Mutating a minibinder against a DUF4031 protein

The target was a DUF4031 domain-containing protein from Burkholderiaceae, with this sequence: MTVYVDDMYLYPLGEFKTPSGRVMKMSHMVADTREELLAMAKAIGVAKKYLQKSGRHTEHFDICKSYRDKAIKAGAVAITMRQCSAMCVRRRETGSLGVPDETFAERAEGNRAPIDVHQTNPQPDGGSN

The starting minibinder, our first template, had this sequence: MDYKELLEDFIAFLVMEGEDGAYEIYKAKSQKERVKILKKMLKKPPEEIYKEFKKKNKSFIDEKSFVKVIKEMKKVIKYLEKQ

A model of the two together, with the target as the first chain:
Amino acid sequence: MTVYVDDMYLYPLGEFKTPSGRVMKMSHMVADTREELLAMAKAIGVAKKYLQKSGRHTEHFDICKSYRDKAIKAGAVAITMRQCSAMCVRRRETGSLGVPDETFAERAEGNRAPIDVHQTNPQPDGGSN
Amino acid sequence: MDYKELLEDFIAFLVMEGEDGAYEIYKAKSQKERVKILKKMLKKPPEEIYKEFKKKNKSFIDEKSFVKVIKEMKKVIKYLEKQ
């Protein structure tokens, strides 16, 4: 049983502003089965109503950095955004996420540190822009 | 700045957050074909694209942030089209 969390929070694509002007950093959380995904959401305190793309190959939650940290502590595996999208495409084609593709684990020109072999992402200092 | 890398990041985003057409872009057999499809998809004003996106999705992204990304992507597409 494996739940994955990606690293979209490191990219401008993962930012949004609340009405108060606060910037939030978001990532995707996916799992091979809906049961696994919902169990992790419950464990970290994310309400079921925030499930995106229910029943589709890209079924996921959008989670902020603090919930992402909680998911990792609860056993979720850190992946890259490109790994996440590729796994969801694979699920469309085969019915299963499969394993994260190693070729998407690191980007040659990104500022992001390599993915830890113990299935955690290195943390950037403070996570600020 | 590597515009090819920015394009790949945007495609990954579209697969997860966007429209069914994102699969076609992801599976395209060449970067030229991806650019062609994206150019057509992004032809509308960014604000109109956002309104359509929000009707179909419960995305967290606000209009200002989305419009900024779309404007940047139009520049990326224009550059890559000339390659």

Every structure and binding outcome described here came from computational prediction, not from measurement.

The first mutant was D2N/Y23D. In the binder, loop residue D2 had no steady target contact, while Y23, in helix 2, lay against the target's V89, R92 and E93 and hydrogen-bonded to E93. Predicted affinity fell. N2 found no steady partner, D23 formed only a salt bridge with R92, and the binder shifted. A short aspartate probably could not cover that helical surface as a ring did, although the paired mutations left the cause uncertain.

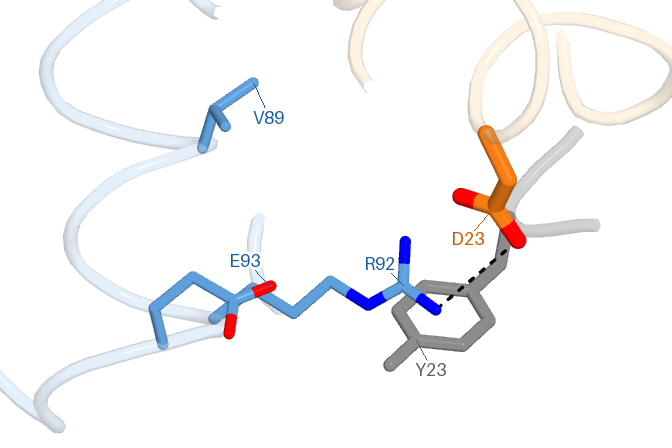
Y23D is shown with the old side chain in gray, the new one in orange, and target residues V89, R92 and E93 in blue. Throughout, dashed lines are the polar contacts of just the one model drawn; the text counts only contacts that most of the models share.

Back on the starting template, D2A trimmed that same unengaged loop aspartate to alanine. Predicted affinity stayed about level. The alanine made no lasting contact either, which suggested that the negative charge here contributed little.

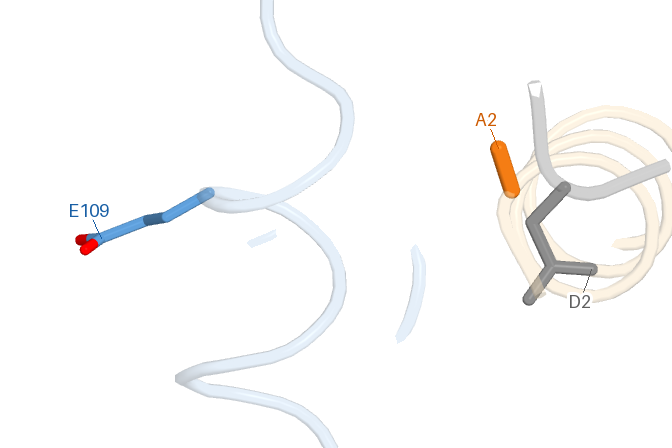
D2A is shown with the target's E109.

F13L changed a phenylalanine in binder helix 1 that rested on the target's M8 and L13. It was predicted to leave binding much as it was, and was not kept. The leucine held on to target L13 but lost M8, while binder F10 now also touched target L13. Farther away, binder E17 and K58 gained hydrogen bonds and binder F60 left target D62. These gains and losses may have balanced out.

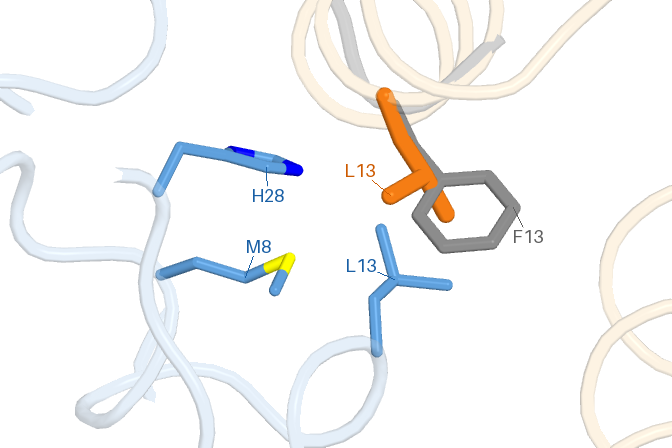
F13L appears beside target residues M8, L13 and H28.

D2M put a long, nonpolar methionine in place of the binder's loop aspartate, which had no regular partner on the target. Predicted affinity hardly moved, so D2 stayed. Despite its reach, methionine made no steady contact, consistent with a position outside the working interface.

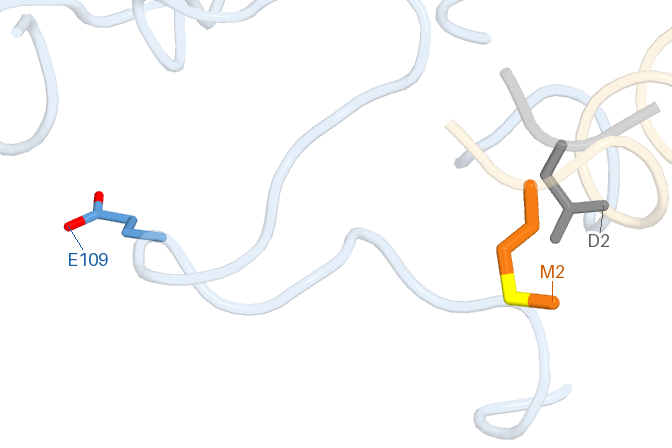
This view shows D2M and target residue E109.

Next came G18R, in the loop after binder helix 1, where the glycine backbone hydrogen-bonded to the target's K53. This mutation was predicted to weaken binding. The arginine found no stable contact and the binder moved, its E19 pairing with target R56 and its I61 meeting target F16, while its F60 lost target M26 and D62. Glycine permits backbone shapes that other residues resist, and this turn may have needed one.

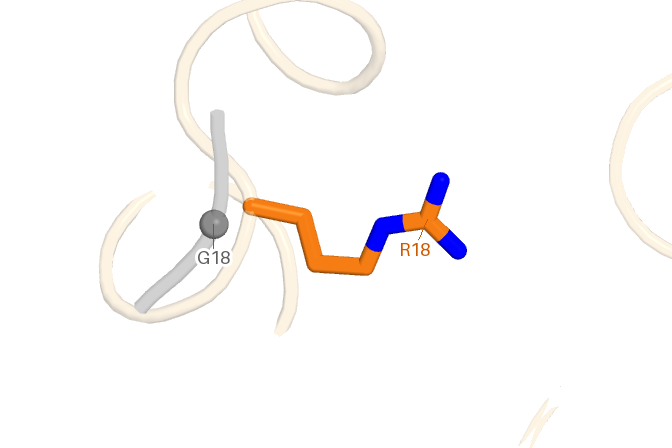
G18R is shown with no target residue near enough to draw.

M16Q/Y26L altered two binder helices. M16, in helix 1, nestled among the target's H28, H60, C84, S85 and C88, and Y26, in helix 2, covered target A86 and V89. Predicted affinity fell sharply. Q16 retained only H28 and added a hydrogen bond to the backbone of target T58, while L26 merely grazed the surface. The binder shifted, and its Y23 and K27 lost their polar links to target E93. A polar amide in a largely nonpolar role, the missing ring, or both could have been responsible.

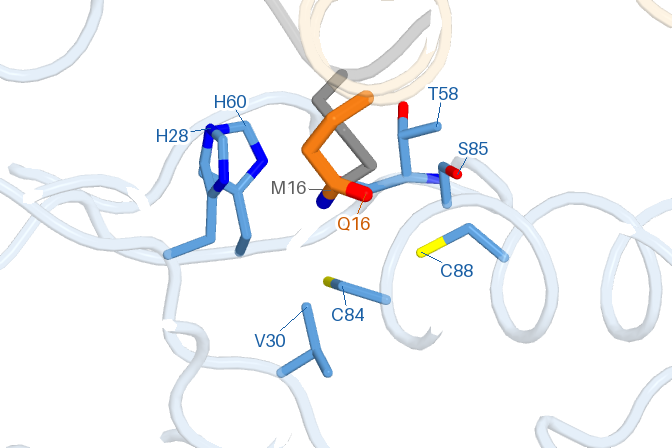
M16Q is shown among target residues including H28, T58, H60, C84, S85 and C88.

M16I/E17A replaced the same methionine along with its neighbor, binder E17, which hydrogen-bonded to target H28 but sat near the like charge of target D62. Predicted affinity rose, and this mutant became the template. I16 kept the methionine's partners except C88, and A17 only brushed target K53. Binder F10 gained contact with target L13, and binder K56 and K58 formed hydrogen bonds to target K53 and K49, although binder N57 lost its bond to K53. A less flexible hydrophobic side chain may have helped, as may relief of charge repulsion, but neither mutation was tested alone.

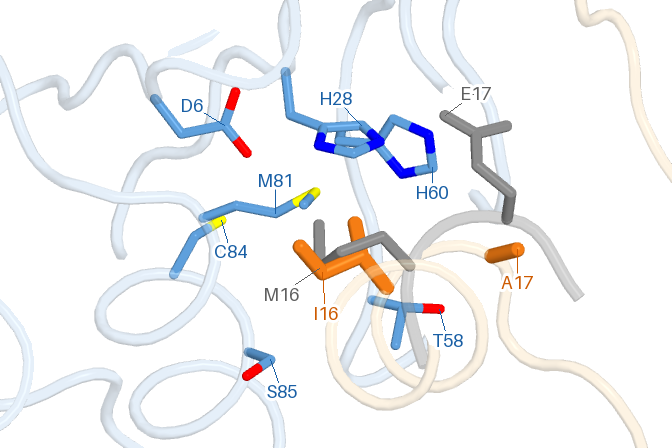
M16I/E17A is shown with target residues including D6, H28, H60, C84 and S85.

On the new template, Y23E replaced the helix 2 tyrosine that spanned the target's V89, R92 and E93. The change was predicted to weaken binding. Glutamate still touched V89, formed a salt bridge with R92 and hydrogen-bonded to target H57, but it lost E93. Both acids tried here had now paired with R92 in mutants that fared worse. The site apparently preferred a broad, neutral ring able to donate a hydrogen bond to E93.

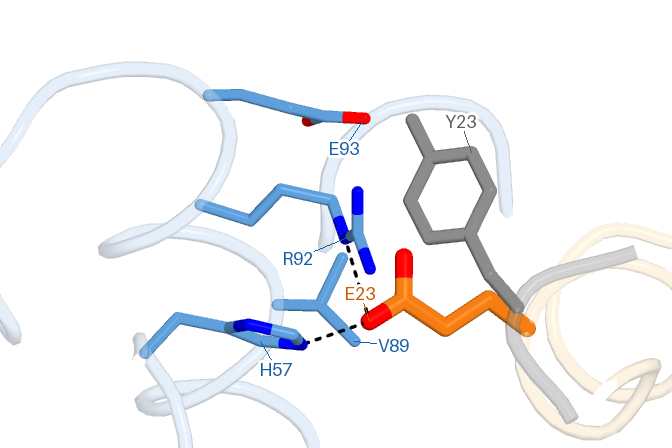
Y23E appears with the target's H57, V89, R92 and E93.

S59T/S65I involved two lightly engaged binder serines: S59, in a loop, skimmed target Q52 and D62, and S65, in helix 5, skimmed target E15, F16 and K17. There was little change in predicted affinity, and both serines stayed. T59 only grazed F16, while I65 settled against target P12 and E15. Binder K58, however, lost its hold on target K49 and Q52, perhaps offsetting the added packing.

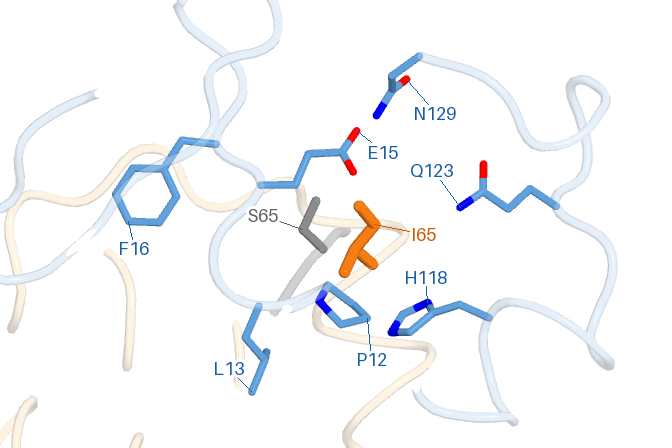
S65I is shown with target residues including P12, L13, E15 and F16.

V69Y enlarged a valine in binder helix 5 that, in this template, touched the target's P12 and L13. Predicted affinity held steady, and the template was unchanged. The tyrosine contacted only L13, which binder F10 no longer reached, while binder D9 picked up target M81. Extra bulk seemed to redistribute the packing without improving it.

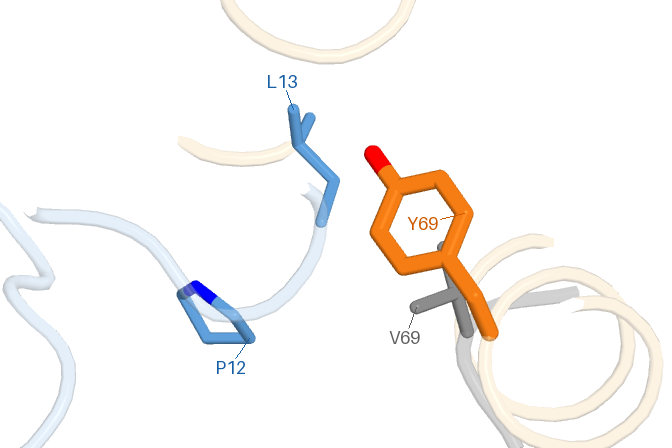
V69Y is shown next to target P12 and L13.

A12K put a lysine in binder helix 1, where alanine sat against the target's M81 and R82. The result was a large fall in predicted affinity. Lysine touched both of those residues and target S85 as well, but binder E5 and E8 lost their contacts with R82, including the E5 salt bridge. A long, positive side chain probably crowded or repelled that arginine. The mutated residue thus gained a contact while its neighbors lost theirs.

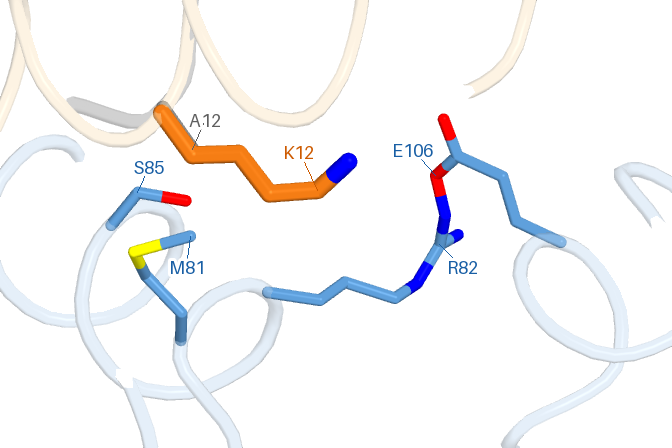
A12K appears among the target's M81, R82, S85 and E106.

I61M exchanged a binder loop isoleucine that leaned on the target's F16. Binding was predicted to be about as strong as before, and I61 remained. Methionine leaned on the same ring, so either hydrophobic shape appeared to serve.

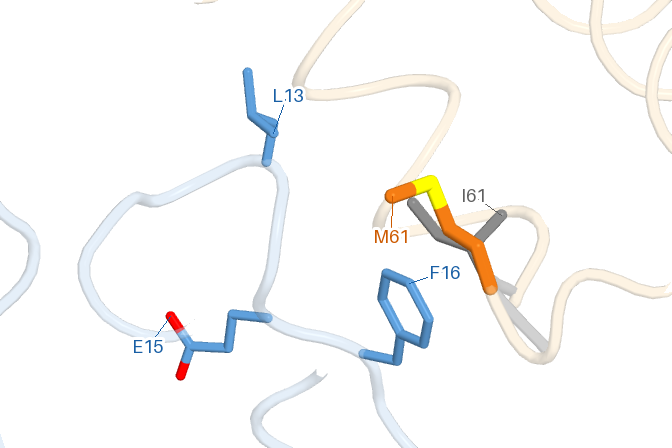
I61M is shown with target L13, E15 and F16.

F13L/K56M combined the helix 1 mutation facing target M8 and L13 with one in binder helix 4, where K56 hydrogen-bonded through its backbone to target K53. Predicted affinity fell. M56 preserved that bond, but the leucine lost M8, and this time binder F10 came away from target L13. F13L alone had been neutral on the earlier template, so the cost could have come from K56M or from thinner packing in this new setting.

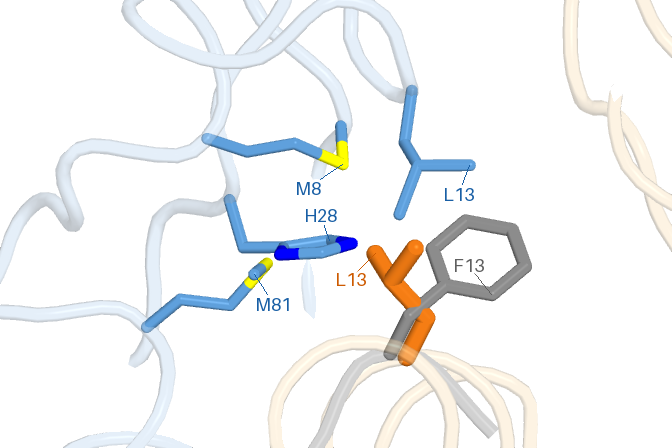
F13L is shown with the target's M8, L13, H28 and M81.

F60L shortened a binder loop residue whose ring lay among the target's F16, M26 and Y50. Predicted affinity was essentially unchanged, and F60 was retained. The leucine made only glancing contact with F16 and Y50. The contacts did not explain why so much packing could go at so little cost.

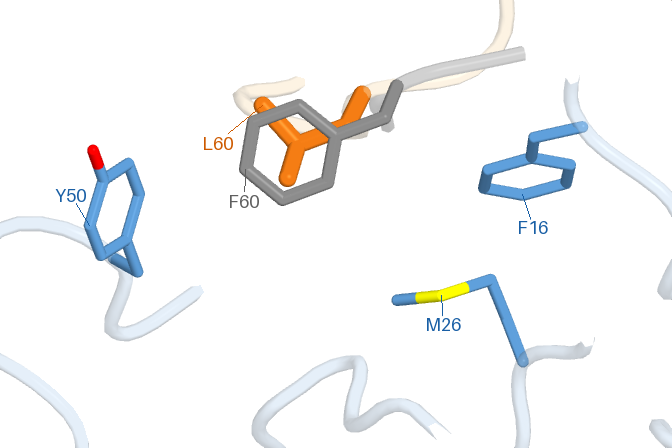
F60L appears with target residues F16, M26 and Y50.

I16V removed one carbon from the helix 1 isoleucine lodged against target H28, H60, C84 and S85. This was predicted neither to strengthen nor to weaken binding appreciably, so I16 stayed. Valine reached the same partners, suggesting that a compact, branched hydrophobic residue was enough.

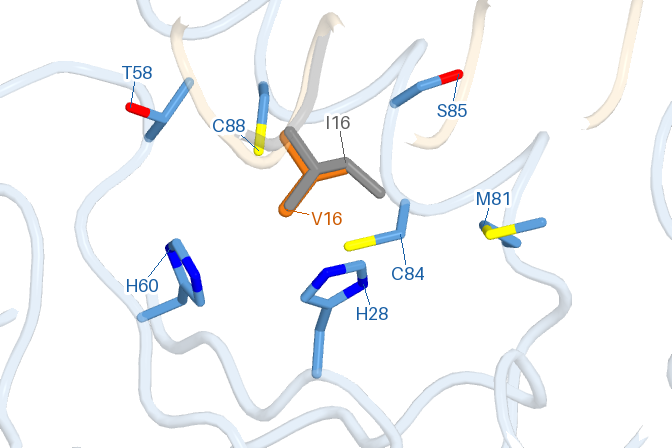
I16V is shown amid target residues including H28, H60, C84 and S85.

V69Q placed glutamine at the helix 5 position where valine met the target's P12 and L13. It was predicted to strengthen binding and joined M16I/E17A in the template. Glutamine kept both partners, while binder D9 traded target Y11 for M81. That M81 contact had also appeared in neutral mutants, so the contacts offered no clear explanation. Glutamine generally suits a helix better than valine or tyrosine does, which may have mattered.

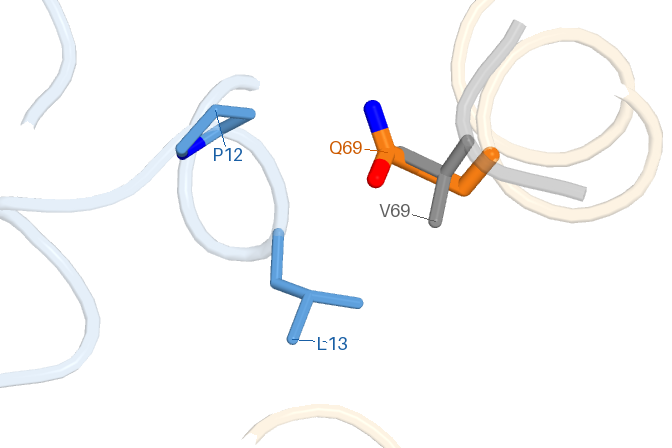
V69Q is shown beside the target's P12 and L13.

Y26R/S59T changed the helix 2 tyrosine lying on target A86 and V89, together with the loop serine that lightly touched target F16, Q52 and D62. Predicted affinity fell steeply. Both new side chains made only faint contact, the binder shifted, and its Y23 packing and K27 salt bridge with target E93 were lost. S59T had been tolerated in another pair, so suspicion fell on putting a charge against a nonpolar patch, though Y26R was never tested alone.

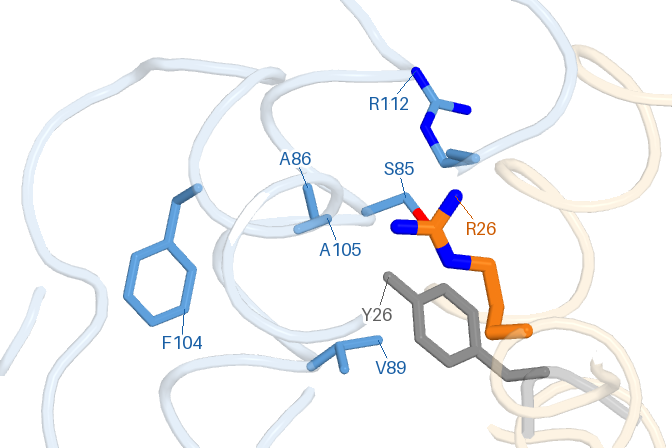
Y26R appears with target residues including S85, A86, V89 and F104.

D62T replaced a binder loop aspartate that rested against the target's K17 and hydrogen-bonded to its backbone. The mutation was predicted to weaken binding. Threonine still touched K17 but lost the hydrogen bond. The carboxylate probably offered both a better-placed acceptor and a favorable charge beside the lysine.

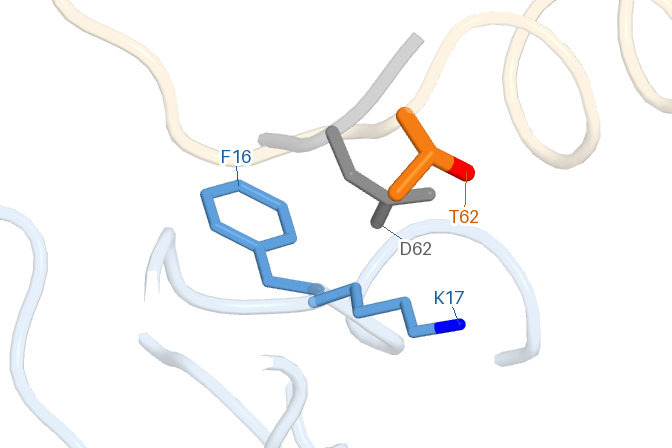
D62T is shown with target F16 and K17.

The best design overall was M16I/E17A/V69Q. Its predicted affinity was far above that of the starting minibinder, and its interface was modelled with confidence. Its sequence was: MDYKELLEDFIAFLVIAGEDGAYEIYKAKSQKERVKILKKMLKKPPEEIYKEFKKKNKSFIDEKSFVKQIKEMKKVIKYLEKQ

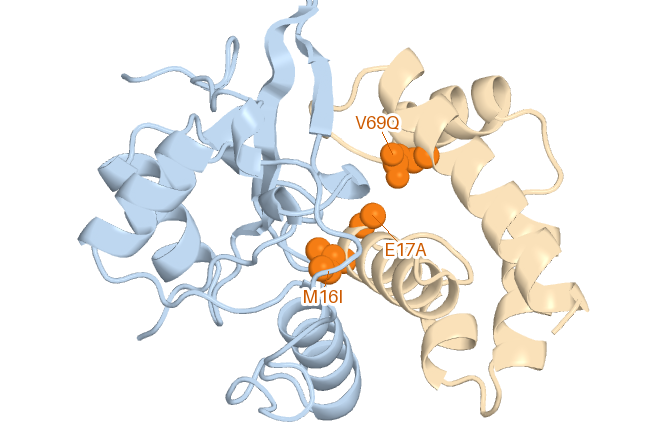
The whole final complex is shown with the target in pale blue, the binder in pale orange, and the side chains that differ from the start as orange spheres.

So what did this target want from a binder? Along binder helix 1, the predictions favored a compact hydrophobic residue at position 16, isoleucine or valine, against target H28, H60, C84 and S85, together with alanine in place of the acid at 17. They favored a small alanine at 12, leaving binder E5, E8 and D9 free to engage target R82, and glycine in the turn at 18. In helix 2, they favored tyrosines at 23 and 26 over the target helix around V89, with binder K27 paired to target E93.

Farther along the binder, the predictions favored aspartate at 62 beside target K17 and glutamine at 69 on target P12 and L13. Positions 13, 60 and 61 each accepted another hydrophobic residue as a single mutation, and position 2 seemed indifferent. The changes to avoid, on these predictions, were lysine at 12, arginine at 18, an acid at 23 and threonine at 62. Glutamine at 16, replacement of the ring at 26 and the F13L/K56M combination also looked unfavorable, although that evidence came only from paired mutations.